The binder covers a largely acidic surface of TsaE, a tRNA threonylcarbamoyladenosine biosynthesis protein from Clostridia. Helices on this surface expose glutamates, aspartate and tyrosines, and neighboring loops complete the site. The binder is a 91-residue miniprotein that presents two helices to it.

Target sequence: MREIRTYSEKETEQLGKKIGKLAWPGMIILLRGDLGTGKTVLTRGIARGLGIDEPITSPTYTLLHQYIGRLPLYHFDIYRLTDPEEMYDLDYEEFFYGQGVSVVEWPERMEDLGPHEYLEIRIGKNLDHEGEERIIRIKPVGEEYKKFAKDLMDI

Starting binder sequence: NELEEELERAQRYLEILLRNLAELIERYNRRGRKEEERLADEPDPDDRPDLAPRYRRFPEKRARAIESTKELIATTKETIAELKAEIKRLQ

Predicted starting complex, target first:
């Protein structure tokens, strides 16, 4: 696990941009963190790294929003998922195991339906008085994700 | 050298696709067993109509995901063969 600190939304978005530039077909990113910690800001960065200029908003009610860049971007927000089996109504396996990049907010709602290999990113606020500081923890799971995490930190 | 880098990327992608296919097949098998075990502890599904749709709900979605992954594997293998042939022609 690796830790990165950011001190503004711009810096968080720049981290996302690095991730998007290095992304590959079928990459799955699981975003954890409380409401308001910057998951959508990071997702916007990933979109920019993929060459997507559209506004990025979380699909809280539709559960999935798709964008087209260098690779397709599949932005899931499953906070409102009441039964993990609802993931099948979205045809989620065709997105996760297809040719795009999947970014999943609130991935704990999937329970045992989640992927076996992924990049986990946890965003937390630093609670000091002056901070827009975020503590971003990156945990690669799987061989390709471990290689990616090394490449990300070396840039 | 650009062709060699493209070949390496295609080969890595093939490895990812093969692992994805294995995961889909394993999940399909595990998921089916879980559903059968759950229903085996219940009365006849005809006596529990609320369970029958869930029992059959996902096989065609899984078959479609598996088929799509097999198609990607086949296409990627063709790309790898074409890249290898082109690299050989330039040597």
């Amino acid at each position: 696990m690796r830790e990165i600190r950011t001190y503004s939304e711009k810096e968080t978005e720049q981290l996302g941009k690095k991730i998007g530039k290095l992304a590959w077909p079928g990459m799955i990113i699981l975003l954890r963190g409380d409401l308001g910690t910057g998951k959508t800001v990071l997702t916007r960065g990933i979109a920019r790294g993929l060459g997507i200029d559209e506004p990025i908003t979380s699909p809280t009610y539709t559960l999935l929003h798709q964008y087209i860049g260098r690779l397709p971007l599949y932005h899931f927000d499953i906070y409102r998922l009441t039964d993990p089996e609802e993931m099948y109504d979205l045809d989620y396996e065709e997105f996760f195991y297809g040719q795009g990049v999947s970014v999943v907010e609130w991935p704990e709602r999937m329970e045992d339906l989640g992927p076996h290999e992924y990049l986990e990113i946890r965003i937390g606020k630093n609670l000091d008085h002056e901070g827009e500081e975020r503590i971003i923890r990156i945990k690669p799971v799987g061989e390709e994700y471990k290689k990616f995490a090394k490449d990300l930190m070396d840039i | 050298n650009e062709l060699e880098e493209e070949l390496e990327r295609a080969q890595r992608y093939l490895e990812i696709l093969l692992r994805n296919l294995a995961e889909l097949i394993e999940r399909y098998n595990r998921r089916g067993r879980k559903e059968e075990e759950r229903l085996a502890d219940e009365p006849d599904p005809d006596d529990r109509p609320d369970l029958a749709p869930r029992y059959r709900r996902f096989p065609e979605k899984r078959a479609r995901a598996i088929e799509s992954t097999k198609e990607l594997i086949a296409t990627t293998k063709e790309t790898i063969a074409e890249l290898k042939a082109e690299i050989k022609r330039l040597q």

Every structure and binding effect described here is computed, not measured. Each variant is compared with the parent sequence, meaning the best design up to that point.

## Variant 1: R12M, R30E, R57V, A65E

The R12M/R30E/R57V/A65E mutant is predicted to bind far less avidly than the parent sequence. In the parent, binder R12 and R57 form salt bridges with target E144 and D89, while R30 grazes target D112 and A65 grazes target E93 and E94. The variant cannot be placed reliably on the target. Removing both bridges and adding carboxylates near acidic residues plausibly works against it, although no single substitution can be blamed.

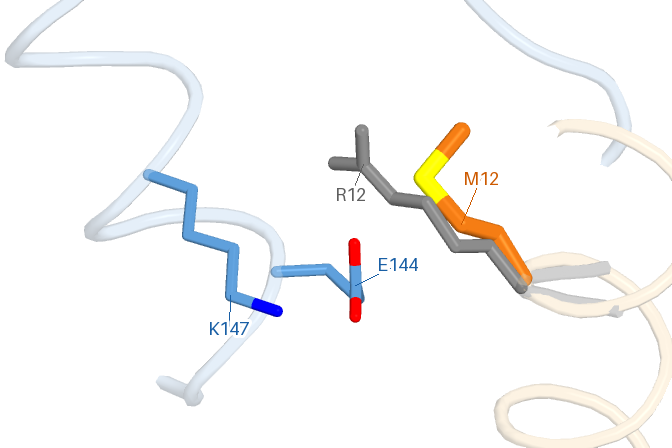
R12M near target E144 and K147, with the variant overlaid on the parent's pose and the old side chain in gray, the new one in orange and target residues in blue. Throughout, dashed lines are the polar contacts of just the one model drawn; the text follows the consensus of the predictions, so the two can differ.

## Variant 2: K61R

If the binder is edited by K61R, it is expected to bind much less strongly. K61, on the binder's second helix, lies against target Y88, hydrogen-bonds to its backbone and pairs with target D91. Arginine keeps the charge, yet the model finds no dependable binding mode. Its broader guanidinium group may fit poorly where lysine's compact amine sits.

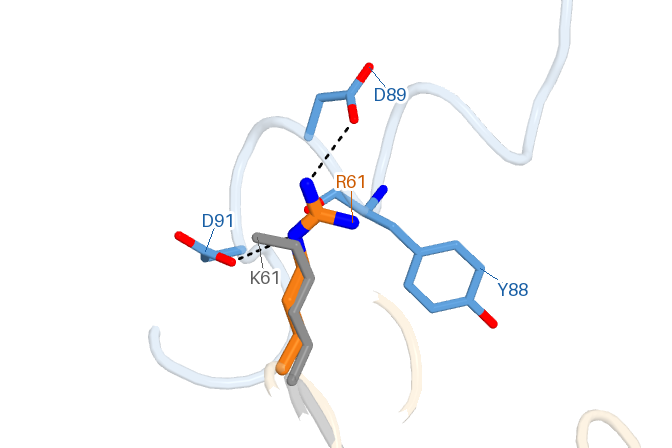
K61R with target Y88, D89 and D91.

## Variant 3: R27L

R27L is predicted to be strongly unfavorable for binding. From the first helix, binder R27 forms a salt bridge with target E93 and hydrogen bonds with target Y97 and the G114 backbone. Leucine can make none of these bonds, which probably explains why the modelled complex becomes uncertain.

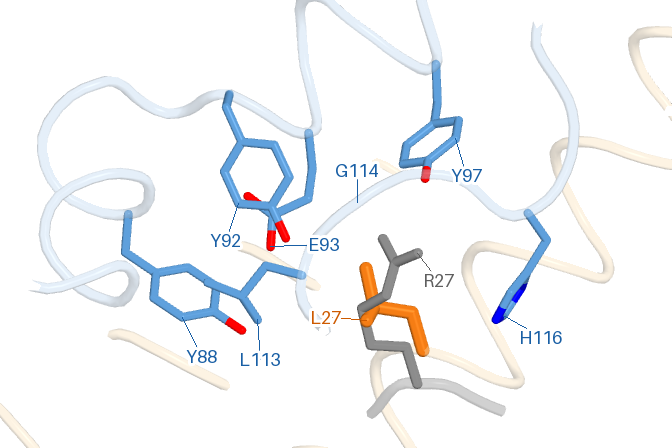
R27L among target Y92, E93, Y97 and G114.

## Variant 4: R12K, R57N, R64S, S68T

With R12K, R57N, R64S and S68T applied, predicted binding is sharply reduced. Binder R12 pairs with target E144, R57 with D89, and R64 with both D91 and E94, while S68 only brushes target E94. No clear arrangement emerges for the variant. Loss of the positive charges at 57 and 64 is a likely cause, but the four substitutions are not separated.

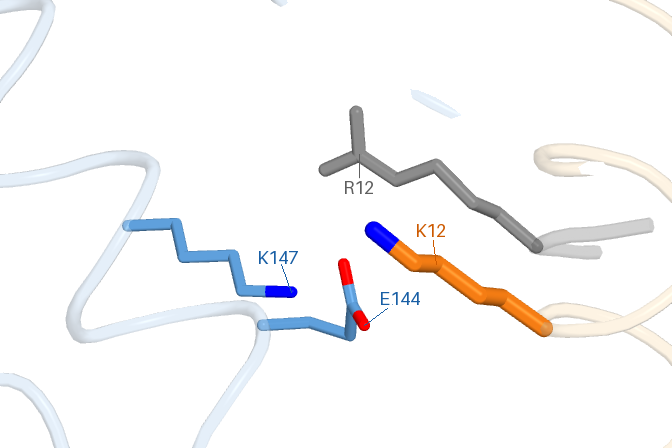
R12K with target E144 and K147.

## Variant 5: R62Y

Against the target, the R62Y form is computed to perform far worse than the parent sequence. Binder R62 rests against target Y88, and the tyrosine variant has no well-defined position on the target. That packing contact alone does not explain so large an effect. A rigid ring may fit badly, or the positive charge may matter on this acidic surface.

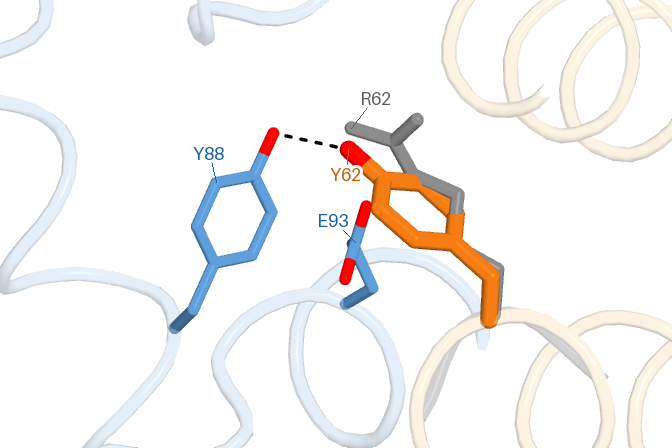
R62Y with target Y88 and E93.

## Variant 6: R12K, Y13E, R19K, A65F

The R12K/Y13E/R19K/A65F variant looks, in the prediction, like a much worse binder than the parent sequence. Binder R12 and R19 bridge to target E144 and E117, Y13 lies against target P25, and A65 sits at the margin of target E93 and E94. The new contacts cannot be modelled with confidence. Shorter basic side chains, the loss of the ring at 13 and crowding at 65 could each contribute.

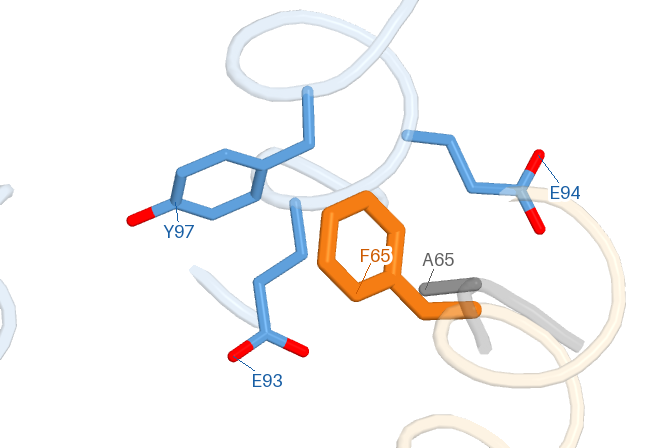
A65F near target E93, E94 and Y97, with the variant overlaid on the parent's pose.

## Variant 7: Y13Q, F58R, R62H, L72N

The Y13Q/F58R/R62H/L72N mutant is predicted to bind less avidly than the parent sequence. All four original side chains provide packing: binder Y13 against target P25, F58 against E85 and Y88, R62 against Y88, and L72 against G98 and Q99. The variant's placement is unresolved. Three aromatic or aliphatic residues become polar, which may weaken the fit, though their individual effects are unknown.

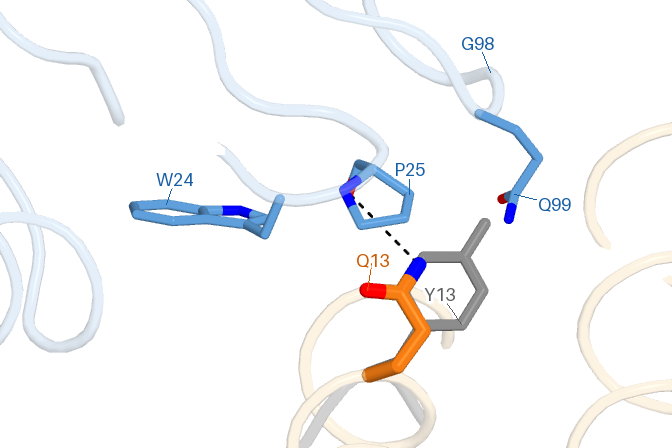
Y13Q with target W24, P25, G98 and Q99.

## Variant 8: E23I, R31Y, K61F, R64N

If the binder carries E23I, R31Y, K61F and R64N, it is expected to bind far less strongly. Binder E23 hydrogen-bonds to target Y97 and the H116 backbone, while R31, K61 and R64 form salt bridges with target E85, D91, and D91 and E94, respectively. No trustworthy complex results. Target D91 loses both of these partners, which is one plausible cause among several.

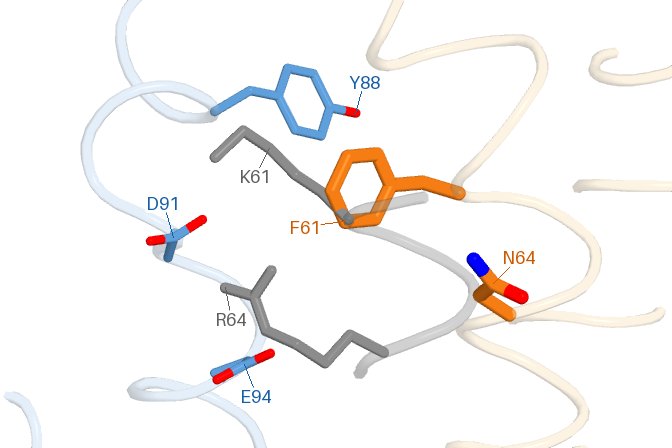
K61F and R64N near target Y88, D91 and E94, with the variant overlaid on the parent's pose.

## Variant 9: E35A

E35A is computed to be unfavorable for binding. Binder E35, on the first helix, has no persistent contact with the target, yet the alanine variant cannot be positioned with confidence. The contacts do not explain this result.

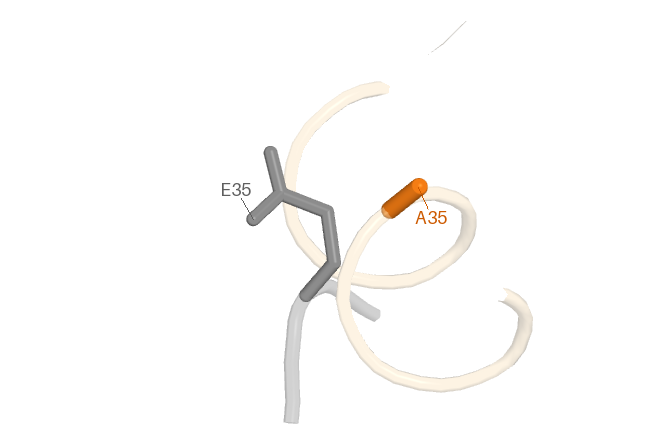
E35A, with no target residue close enough to be drawn.

## Variant 10: R31L

With R31L applied, predicted binding is greatly enhanced. Binder R31 forms a salt bridge with target E85, whereas L31 settles against target Y88 and L113. Covering these nonpolar side chains is probably worth more than the ion pair, which must compete with water. Tyrosine at this position in variant 8 came with three other substitutions and cannot be judged alone. R31L is carried into the parent sequence.

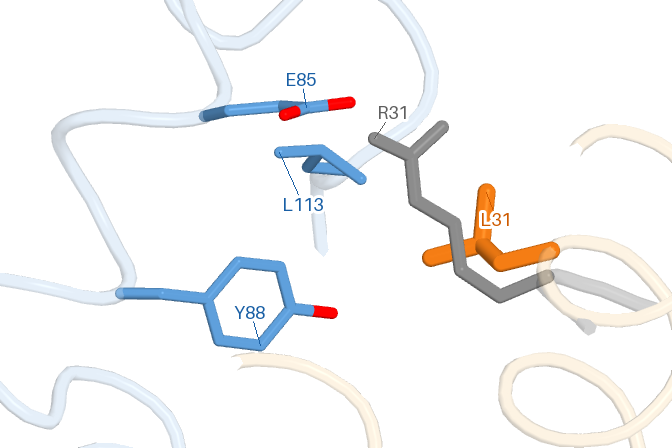
R31L with target E85, Y88 and L113.

## Variant 11: Y13D

Against the target, the Y13D form is predicted to perform much worse than the parent sequence. Binder Y13 lies against target P25, and with aspartate the model no longer settles on a binding mode. A short, charged side chain probably cannot replace the contact between ring and proline. This agrees with the losses of the variants containing Y13E and Y13Q, although only Y13D isolates the position.

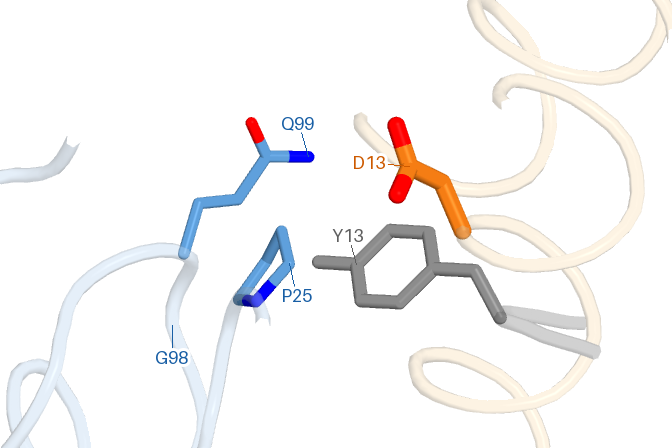
Y13D with target P25, G98 and Q99.

## Variant 12: E23H

The E23H variant looks, by computation, like a better binder than the parent sequence. Binder H23 retains the glutamate's hydrogen bond to target Y97 and its packing against Y97 and H116, but gives up contact with target P115 and the bond to the H116 backbone. Histidine may suit this site because it offers a ring and a hydrogen bond without bringing negative charge to an acidic target.

Other contacts also shift. Binder N20 gains a hydrogen bond to target H116, and R27 trades its bond to target Y97 for one to Y92. Binder R19 now leans on target E117, while the salt bridges from R19 to target E144 and from R30 to target D112 disappear. E23H joins R31L in the parent sequence.

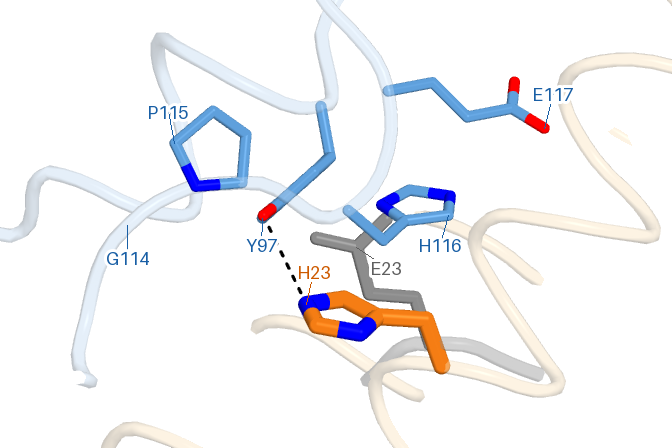
E23H with target Y97, P115, H116 and E117.

## Variant 13: R54K, F58Y, P59M, S68Y

The R54K/F58Y/P59M/S68Y mutant is predicted to bind more avidly than the parent sequence. On the second helix, binder R54 pairs with target D89, whereas K54 pairs with target E85 and binder R57 takes over D89. Y58 preserves the phenylalanine's packing against target E85 and Y88. At binder position 68, a hydrogen bond to target E94 gives way to packing against it. Position 59 has no lasting target contact before or after, although replacing proline may favor the helix.

Binder R38 loses a salt bridge to target E85, K61 loses its bond to the target Y88 backbone, and R12 no longer sits near the like-charged target K147. The gain cannot be assigned to any one substitution, and all four are carried forward.

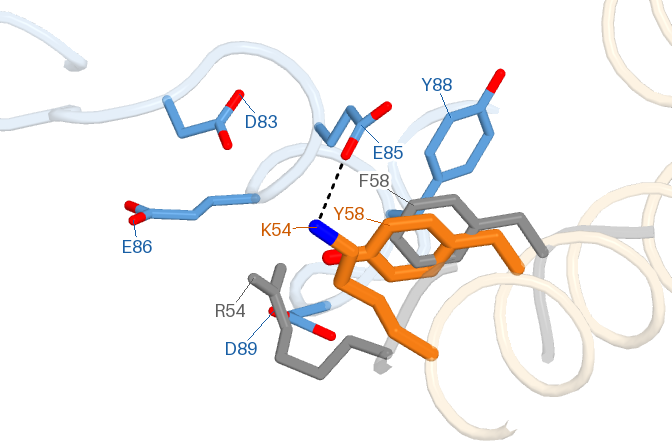
F58Y and R54K with target E85, E86, Y88 and D89.

## Variant 14: Y58R

If the binder is edited by Y58R, it is expected to bind less strongly. R58 still lies against target E85 and Y88 and adds a salt bridge to E85, but binder K54 loses its own bridge to that residue. The arginine thus appears to displace an existing ion pair while sacrificing an aromatic ring. Variant 7, which also has arginine here, is consistent with a preference for the ring.

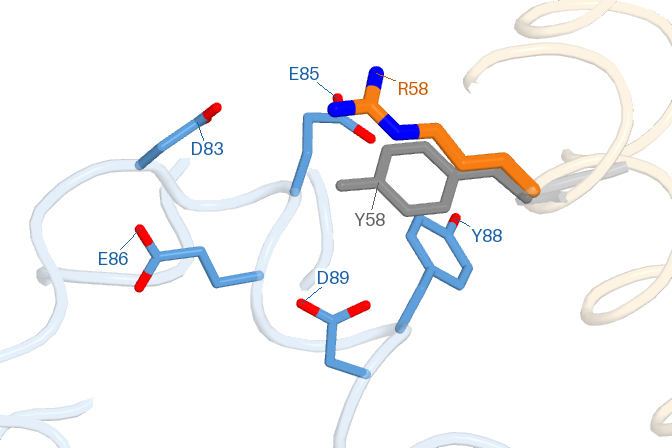
Y58R with target E85, Y88 and D89.

## Variant 15: I16V, L24V, R27I, K61R

The combination of I16V, L24V, R27I and K61R is predicted to be highly unfavorable for binding. Binder I16 contacts target E144, L24 contacts E93 and Y97, and K61 engages Y88 and D91. Binder R27 bonds to target Y92, E93 and the backbone of D112, L113 and G114. The variant has no reliable modelled position. The valines may loosen packing, but R27L and K61R each caused a large predicted loss alone, so positions 27 and 61 are the likelier causes.

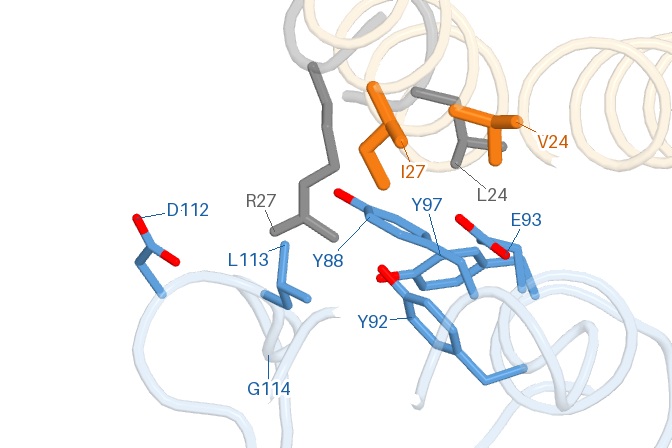
R27I and L24V with target Y92, E93, Y97 and D112 to G114.

## Final design

The best design is variant 13, which carries E23H, R31L, R54K, F58Y, P59M and S68Y. It is predicted to bind far better than the starting binder, and its interface is modelled with confidence.

Final binder sequence: NELEEELERAQRYLEILLRNLAHLIERYNRLGRKEEERLADEPDPDDRPDLAPKYRRYMEKRARAIEYTKELIATTKETIAELKAEIKRLQ

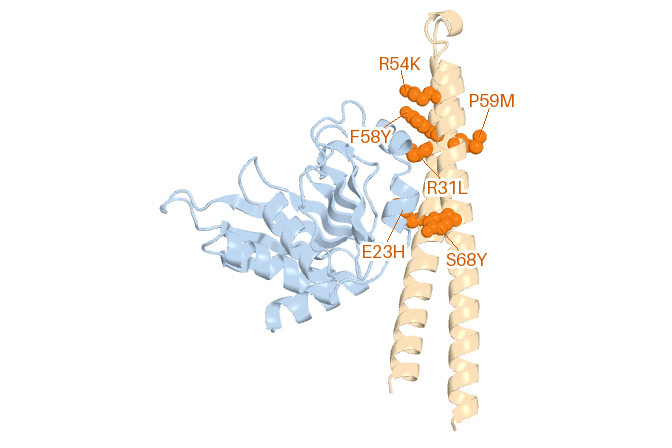
The final complex, with the target in pale blue, the binder in pale orange and side chains that differ from the start as orange spheres.

## What the predictions favor

The predictions favor basic side chains aimed at the target's carboxylates, interspersed with residues that cover its tyrosines and loops. Single substitutions support arginine at binder position 27, bonding to target Y92, E93 and the D112 to G114 backbone, lysine at 61 beside target Y88 and D91, and arginine at 62 against Y88. Binder R19, K54, R57 and R64 supply further salt bridges to target E117, E85, D89, and D91 and E94, although none is tested alone.

For packing, the predictions favor tyrosine at binder position 13 against target P25, histidine at 23 against Y97 and H116, and an aromatic ring at 58 against E85 and Y88. Leucine is preferred over arginine at 31, although its contacts with target Y88 and L113 are not evident in the final model. Binder I16, N20, L24, A65, Y68 and L72 complete the packing.

Substitutions to avoid include an acid at binder position 13, an aliphatic residue at 27, tyrosine at 62 and, for reasons the contacts leave open, alanine at 35. Arginine is disfavored at both 58 and 61, so even on this acidic surface, adding or preserving positive charge does not by itself secure predicted binding.